Design review of a minibinder against a GNAT family acetyltransferase

The starting design is an 89-residue minibinder that lies across one face of a GNAT family acetyltransferase from Marinobacterium stanieri, using its N-terminal loop and its first three helices. The target sequence may represent one domain of the enzyme. All structures and binding changes described here come from a computational model, and none has been observed in an experiment.

Target sequence: MVRSLLTEGEVHLRGYQPEDAPALWRLFFDTVRRVNRRDYSAAQVEAWASEDIDPLDWQALLDHNRPFIVEQSGRILGYADVQPDGLIDHFFCHWQAQGKGVGTRLMVHIELQAQRLDLNALHAHVSLTAEPFFKRFGFEVVKREVVQVRGQSLPRCLMRKDLSSK

Starting design: QGFDISFKDMAENLGEFRKMQKDLSPQEMMILIKSAAKKSPESGKILLEEYKKYLKQQPESIQEEWGEKFKELEKEIERLVEEERRRRQ

Structure prediction before any mutation:
């Protein structure tokens, strides 16, 4: 009997471990440069996901944020966090896994965690690319902003979702 | 389509939704279906009908814990469908 095929495994959600930091960097870097190019210039995405970002600073950010990870068969498909004050600091889906429910799984888990933390609201600084997705999940634009990153102006918006009403 | 699959596309092709039934808890699924229904009441109705089939296959303790909660959600979704229908008239 020969077992020659690998079956596609189930999608799992798990917690971040420090050894994940290099893989999450690659996902962030590639996603910004490939997906966010839909709404940002090449110069803008290169400033955002800069090769000059220090790997130790990157890992320190992730160690602090303690994101959760969606993976399938050992491949990381996306990650996001939710902080005790209701901030979603990072929310990224692998550029090859767009449109396949990864963002939906991440957002639903964020809301479950927000319920467990008894949060009354969620908020995030949302890219132009992700804005329609956050709106789909009930976030509203509070303020449109422009941030300066390594010589580039990056338009984005502060979005908020009220959780006190059901 | 954008960043991820839309609720309307999810309801029109249930493949991704059925995978999520295995990955998500009933609480997470309730969050998903509520979000879908607020954006597209018809999509929410379709997704709820599909999830109810999945729930009937679960252990009785799960069905008893979540059955009434999803019946309440069903009533809310039907209200949203009627409100949408009225806005189109």
């Amino acid at each position: 009997m020969v077992r020659s095929l690998l079956t596609e495994g189930e999608v799992h959600l798990r917690g971040y471990q420090p050894e994940d930091a290099p893989a999450l960097w690659r996902l962030f870097f590639d996603t910004v440069r490939r997906v966010n190019r839909r709404d940002y210039s090449a110069a803008q995405v290169e400033a955002w996901a800069s090769e000059d970002i220090d790997p130790l600073d990157w890992q320190a950010l992730l160690d602090h944020n303690r994101p959760f990870i969606v993976e399938q068969s050992g491949r990381i498909l996306g990650y996001a966090d939710v902080q005790p004050d209701g901030l979603i600091d990072h929310f990224f889906c692998h550029w090859q896994a767009q449109g396949k429910g990864v963002g939906t799984r991440l957002m639903v888990h964020i809301e479950l965690q927000a319920q467990r933390l008894d949060l009354n609201a969620l908020h995030a600084h949302v890219s132009l690319t992700a804005e329609p997705f956050f709106k789909r999940f009930g976030f509203e634009v509070v303020k449109r902003e422009v941030v300066q990153v390594r010589g580039q102006s990056l338009p984005r918006c502060l979005m908020r979702k009220d959780l006190s009403s059901k | 389509q954008g960043f991820d699959i839309s609720f309307k596309d999810m309801a029109e092709n249930l493949g991704e939704f059925r995978k999520m039934q295995k990955d998500l808890s009933p609480q997470e699924m309730m969050i998903l279906i509520k979000s879908a229904a607020k954006k597209s009441p018809e999509s929410g109705k379709i997704l709820l009908e599909e999830y109810k089939k999945y729930l009937k296959q679960q252990p009785e303790s799960i069905q008893e814990e979540w059955g009434e909660k999803f019946k309440e959600l069903e009533k809310e979704i039907e209200r949203l469908v009627e409100e949408e229908r009225r806005r189109r008239q």

On the target, a glycine-rich loop leads into a helix running from Val102 to Gln115, and a neighbouring helix supplies Phe133, Arg136 and Phe137. The binder's N-terminal loop sits between these elements, with Phe3 among hydrophobic side chains and Asp4 at the start of the Val102 helix. Phe7, in the binder's first helix, rests on target Arg136 and Phe137. The binder's second helix passes target Lys100, Gly101, Thr104 and Arg105. Its third helix follows the Val102 helix, where binder Ile31 and Leu32 share contact with target Val108.

Each mutant carries one swap and is compared with the current lead, the best design up to that point. Initially this is the starting design.

The first mutant is Gln1Met, at the tip of the binder's N-terminal loop, where the glutamine makes a backbone hydrogen bond to target Arg136. The swap is predicted to be harmless, with no real gain either, and the lead is unchanged. Methionine loses the bond and finds no lasting contact. A chain end is usually mobile, so that bond was probably worth little.

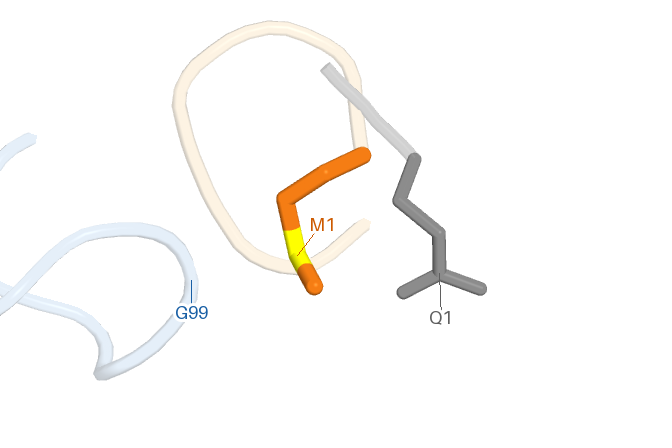
Gln1Met near target Gly99, with the old side chain in gray, the new one in orange and target residues in blue, as in all the close-ups. In every panel, a dashed line is a polar contact in that particular model; the text goes by what most predictions agree on, which may be fewer bonds.

Leu24Met changes the loop between the binder's second and third helices, where the leucine has no consistent contact with the target. The model predicts this to be helpful, and the mutant becomes the current lead. Met24 lies against target Arg105 and Val108. Methionine is longer than leucine and unbranched, which likely lets it reach the valine and the aliphatic stem of the arginine while keeping the position hydrophobic.

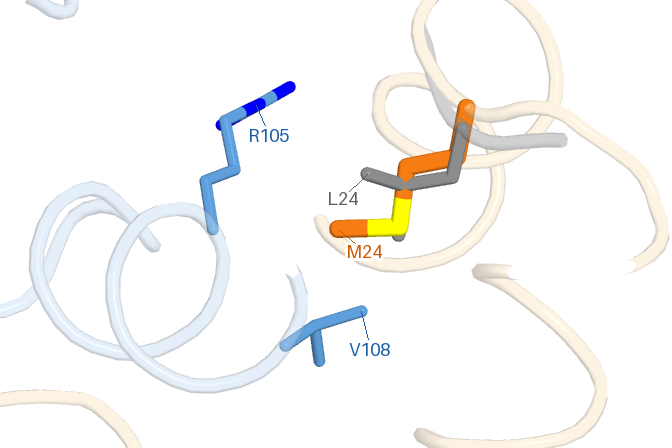
Leu24Met with target Arg105 and Val108.

Early in the binder's third helix, Gln27 leans on target Leu112 and hydrogen bonds to target Gln115. Gln27Phe replaces it with an aromatic ring. The swap is predicted to be very harmful and is dropped. The model can no longer place the binder reliably, so there are no new contacts to interpret. A ring might seem a good neighbour for leucine, but it cannot reproduce the amide's hydrogen bond, and its rigid bulk may not fit between the helices.

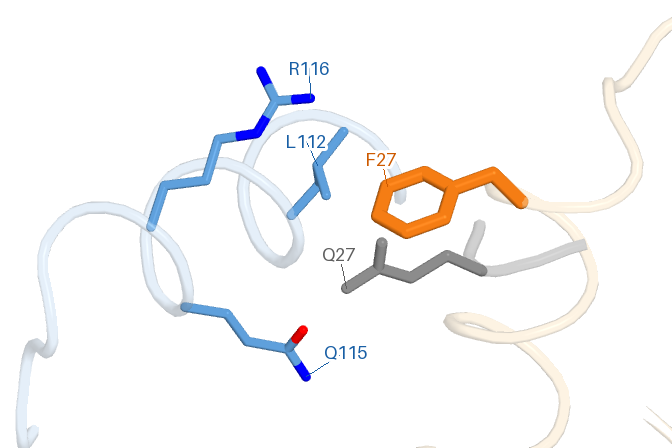
Gln27Phe with target Leu112, Gln115 and Arg116.

Gln1Met is now tried on the lead that carries Met24, in which binder Gln1 only grazes target Arg136. The prediction is neutral, and the glutamine stays. Met1 again has no settled partner, suggesting that this exposed end offers a hydrophobic side chain nothing to grip.

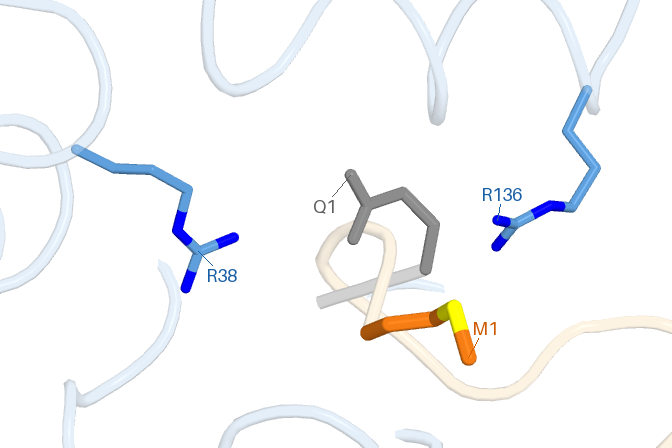
Gln1Met with target Arg38 and Arg136.

Phe3Tyr adds a hydroxyl to a ring in the binder's N-terminal loop that nestles among target Phe91, Cys93, Ala130 and Phe133. This is predicted to be harmless but no better, so Phe3 is kept. The tyrosine has only faint contact with target Gln98 and Gly99 in place of the original cluster. The contacts do not explain why so marked a change costs so little, and they are no proof that the ring is dispensable.

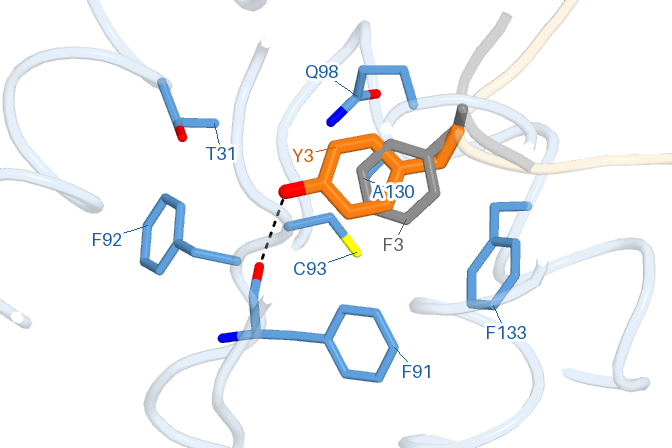
Phe3Tyr with target residues including Phe91, Cys93, Gln98, Ala130 and Phe133.

In the binder's second helix, Met20 covers target Gly101 and Thr104. Met20Glu puts a negative charge there. The predicted effect is severely harmful, and the lead keeps its methionine. Glu20 merely brushes target Lys100, Gly101 and Arg105, and the disturbance spreads. Binder Asp23 trades its salt bridge with Arg105 for a backbone hydrogen bond, binder Glu16 leaves Lys100, and binder Ile31 leaves target Gln115. Despite the basic residues nearby, this spot seems to need close nonpolar cover, which a well-hydrated carboxylate provides poorly.

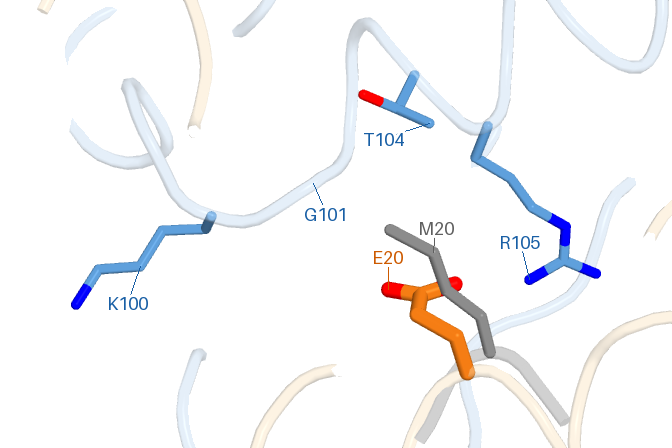
Met20Glu with target Lys100, Gly101, Thr104 and Arg105.

Glu28Tyr alters a residue of the binder's third helix that lies across target Val108 and Leu112 and hydrogen bonds to target His109. It is predicted to be highly harmful and is not carried forward. No trustworthy arrangement of the complex emerges. Glutamate offers both an aliphatic stem for the hydrophobic pair and a carboxylate for the histidine, and tyrosine probably cannot bring its hydroxyl to the same place.

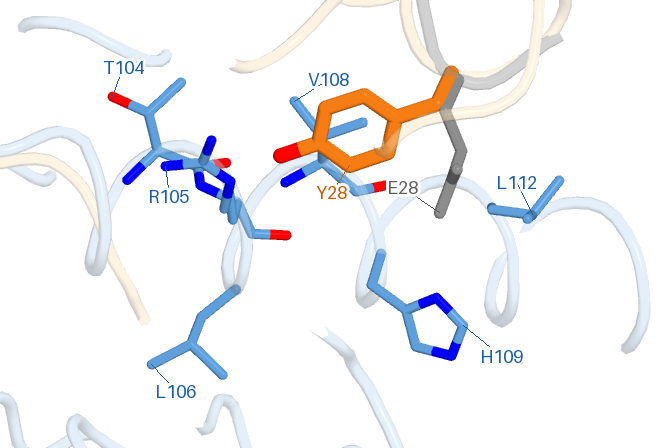
Glu28Tyr laid onto the earlier design's pose, with target residues including Val108, His109 and Leu112.

Glu28Lys keeps a flexible stem at the same binder position, facing target Val108, Leu112 and His109, and reverses the charge. The model predicts a very harmful change, so Glu28 remains. The binder's placement is again uncertain. Lysine cannot accept a hydrogen bond from the histidine and brings positive charge close to target Arg105, so the loss of the acidic tip is a plausible cause.

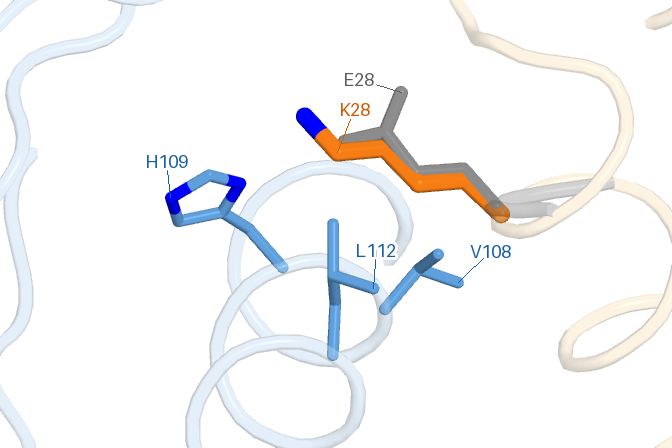
Glu28Lys laid onto the earlier design's pose, with target Val108, His109 and Leu112.

Asp4, in the binder's N-terminal loop, hydrogen bonds to the target backbone at Lys100, Gly101, Gly103 and Thr104, and to the Thr104 side chain. It also touches target Phe133 and makes a backbone hydrogen bond to target Arg136. Asp4Phe exchanges it for a hydrophobic ring. This is predicted to be strongly harmful and is discarded. Phe4 makes none of those bonds and settles against target Phe91, Cys93, Gly103 and Phe133. Binder Phe3 loses most of its usual partners and moves to target Val35. The first turn of a helix exposes backbone NH groups and carries a partial positive charge, which suits a carboxylate. New hydrophobic contacts apparently cannot make up for leaving those groups unpaired.

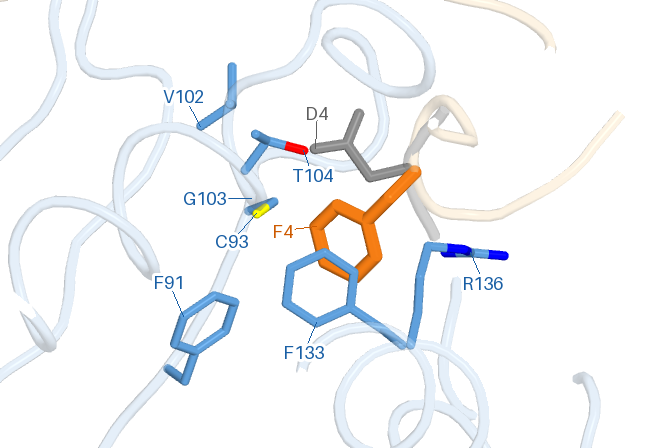
Asp4Phe with target residues including Phe91, Cys93, Gly103, Thr104 and Phe133.

Farther along the binder's third helix, Ser35 touches target Phe137. Ser35Asn lengthens it to an amide. The swap is predicted to be helpful, and this mutant, carrying both Met24 and Asn35, takes over as the current lead. Asn35 keeps the Phe137 contact and hydrogen bonds to target Glu111 and Lys161, while binder Lys39 comes to rest on target Arg136. An amide can donate to an acid and accept from an amine at once, so the gain likely comes from bridging two charged residues that serine was too short to reach.

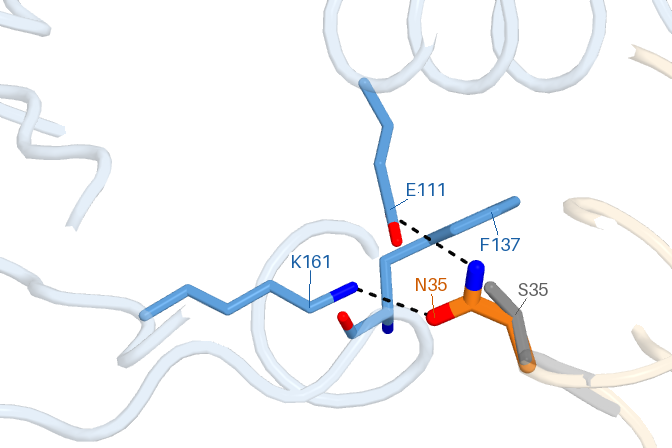
Ser35Asn with target Glu111, Phe137 and Lys161.

Glu28Leu offers a purely hydrophobic side chain where the binder's glutamate meets target Val108 and Leu112 and bonds to His109. The prediction is that it is very harmful, and the lead stands. The model finds no dependable binding position. Leucine should suit the two hydrophobic neighbours and is no bulkier than tyrosine, which points back to what all three replacements lack, the carboxylate that pairs with His109.

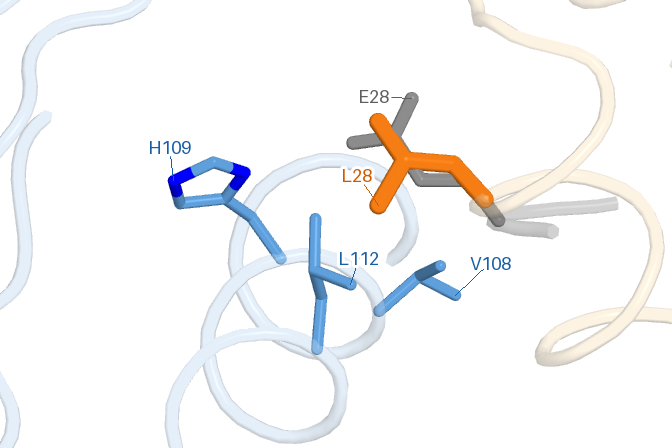
Glu28Leu with target Val108, His109 and Leu112.

Lys19Met removes a positive charge from the binder's second helix, at a residue that only skims target Arg105. It is predicted to be harmless, without enough benefit to be adopted. Met19 makes glancing contact with target Thr7 and Arg105. The position probably lies too far out on the rim for a nonpolar side chain to bury much surface.

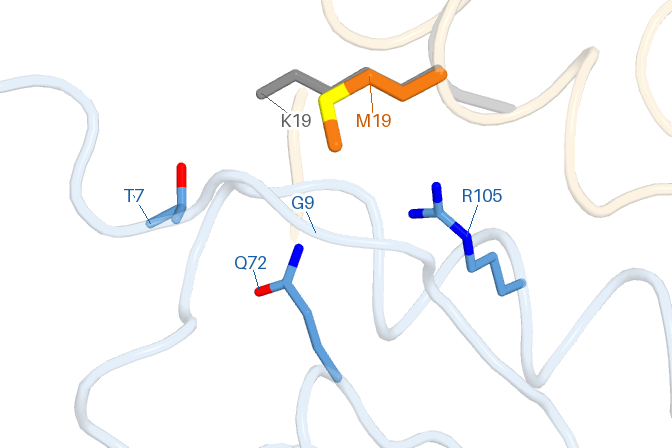
Lys19Met with target Thr7, Gly9, Gln72 and Arg105.

Lys19Gln puts a neutral polar group in place of the same binder lysine, at the fringe of target Arg105. Predicted binding is essentially unchanged, and Lys19 is retained. Glutamine touches the arginine just as lightly. With charged, nonpolar and polar side chains faring alike, this position appears to contribute little.

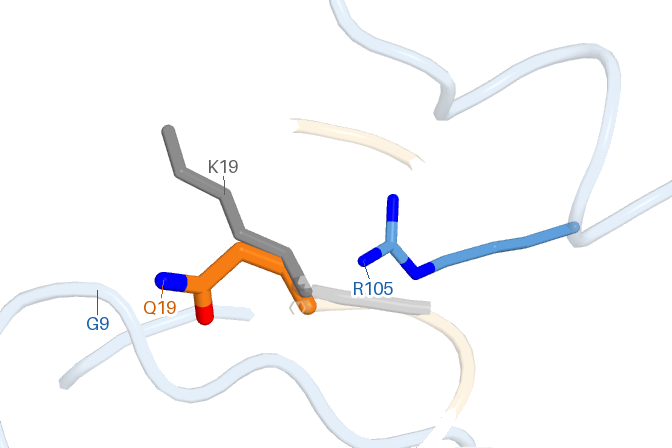
Lys19Gln with target Gly9 and Arg105.

A helical turn later, binder Asp23 touches target Val11 and forms a salt bridge with target Arg105. Asp23Ile makes the position hydrophobic. The model predicts it to be very harmful, and it is set aside. Ile23 keeps the Val11 contact but cannot pair with the arginine, which forms a salt bridge with binder Glu28 instead. That substitute evidently does not compensate, suggesting that the acid at position 23 matters more than extra hydrophobic surface beside the valine.

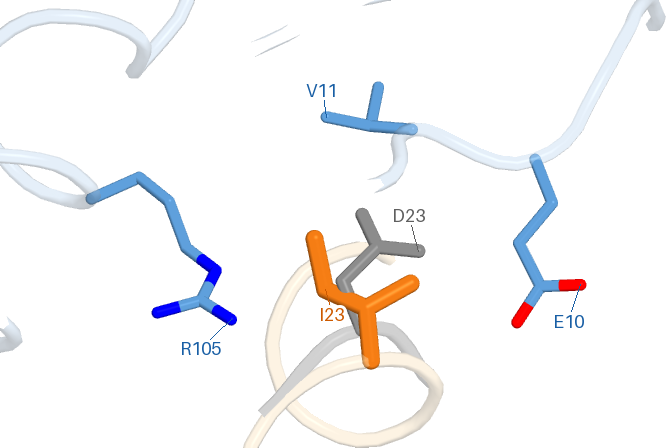
Asp23Ile with target Glu10, Val11 and Arg105.

Met20Ile keeps the binder's cover over target Gly101 and Thr104 nonpolar but makes it branched. The swap is predicted to be harmful, though less so than glutamate, and Met20 stays. Ile20 holds both contacts and adds target Val11 and Arg105. Binder Met10 reaches target Thr104, and binder Lys19 hydrogen bonds to the target backbone at Thr7 and Val11. These additions do not explain the decline. One possibility is that a stiff, beta-branched side chain shifts the helix from the fit that flexible methionine allows.

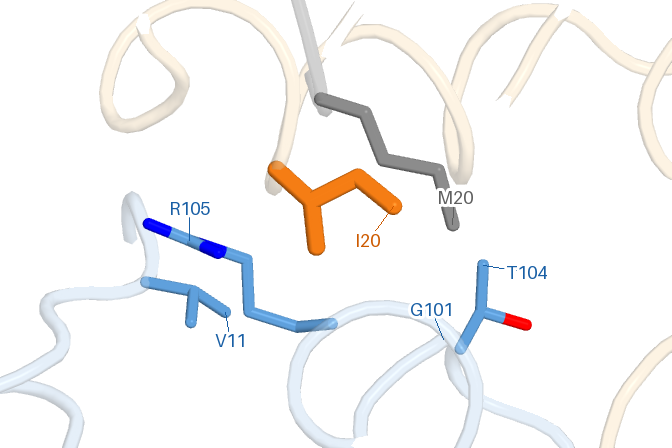
Met20Ile with target Val11, Gly101, Thr104 and Arg105.

Asp4Pro places a small, rigid residue where the binder's aspartate bonds to the target backbone from Lys100 to Thr104. A strongly harmful effect is predicted, and the lead is unchanged. Pro4 touches only target Phe133. Binder Phe3 loses target Cys93, while binder Asp23 gains some packing against target Arg105. Proline and phenylalanine differ greatly in size, yet both abolish the hydrogen bonds, so the missing carboxylate is the likeliest common cause.

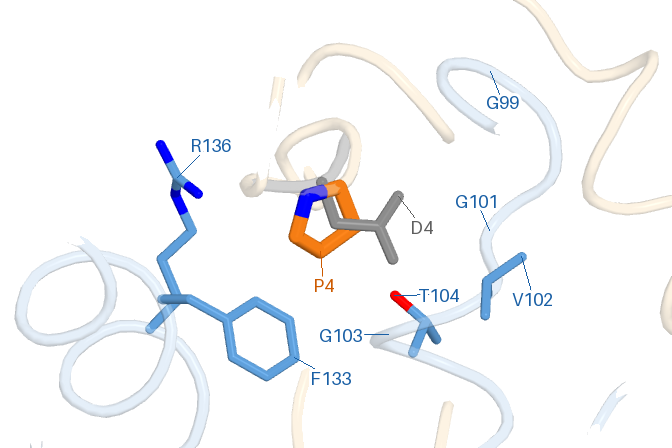
Asp4Pro with target residues including Gly101, Gly103, Thr104, Phe133 and Arg136.

Gln1Ser shortens the binder's first residue, which has no persistent target contact in the current lead. This is predicted to be harmless and brings no advantage, so it is not kept. Ser1 comes only fleetingly near target Arg38, Thr129 and Arg136. As with methionine, the terminus seems too loosely held for its side chain to matter.

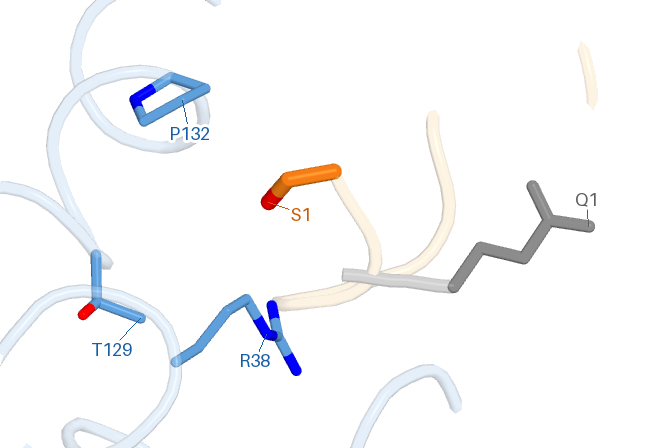
Gln1Ser, with the old binder laid onto the new pose, beside target Arg38, Thr129 and Pro132.

Gln27Tyr introduces a ring with a hydroxyl where the binder's glutamine contacts target Leu112 and bonds to target Gln115. It is predicted to be severely harmful, and Gln27 is retained. As with phenylalanine, the model cannot settle on a credible complex. Offering a hydrogen-bonding group does not rescue the ring, which suggests that the site depends on glutamine's slim shape or the exact placement of its amide.

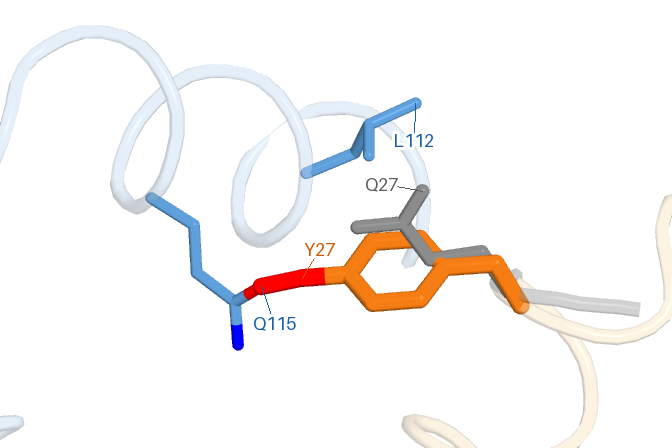
Gln27Tyr with target Leu112 and Gln115.

The best design overall is Leu24Met/Ser35Asn. It is predicted to bind much better than the starting design, and its interface is modelled with confidence.

Final design: QGFDISFKDMAENLGEFRKMQKDMSPQEMMILIKNAAKKSPESGKILLEEYKKYLKQQPESIQEEWGEKFKELEKEIERLVEEERRRRQ

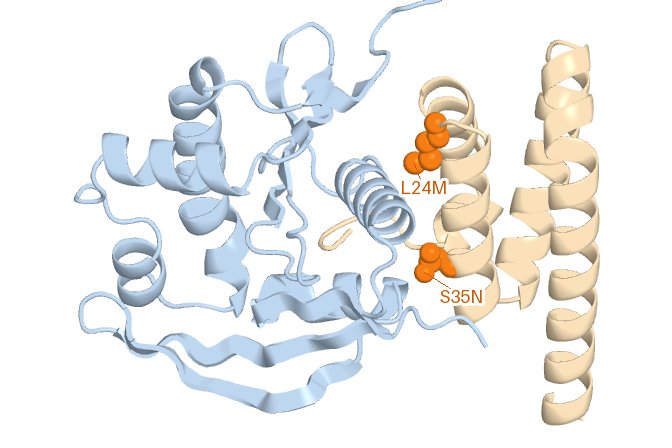
The whole final complex, with the target in pale blue, the binder in pale orange and the side chains that differ from the start as orange spheres.

The predictions favor a binder that combines precisely placed polar groups with modest hydrophobic cover. Binder Asp4 should face the backbone at the start of the target's Val102 helix, Asp23 should pair with target Arg105, Glu28 with target His109, and Gln27 with target Gln115. Flexible methionines suit binder position 20, over target Gly101 and Thr104, and position 24, against target Arg105 and Val108. At binder position 35, an asparagine that bridges target Glu111 and Lys161 is preferred to serine. Binder Phe7, Ile31 and Leu32 add packing but were not varied, while positions 1 and 19 tolerate the swaps tried and position 3 accepts tyrosine. The predictions argue against giving up the acids at binder positions 4, 23 and 28, putting an aromatic ring at 27, or placing an acidic or beta-branched side chain at 20. Both predicted gains come from extending lightly engaged residues toward nearby partners while leaving the established polar contacts intact.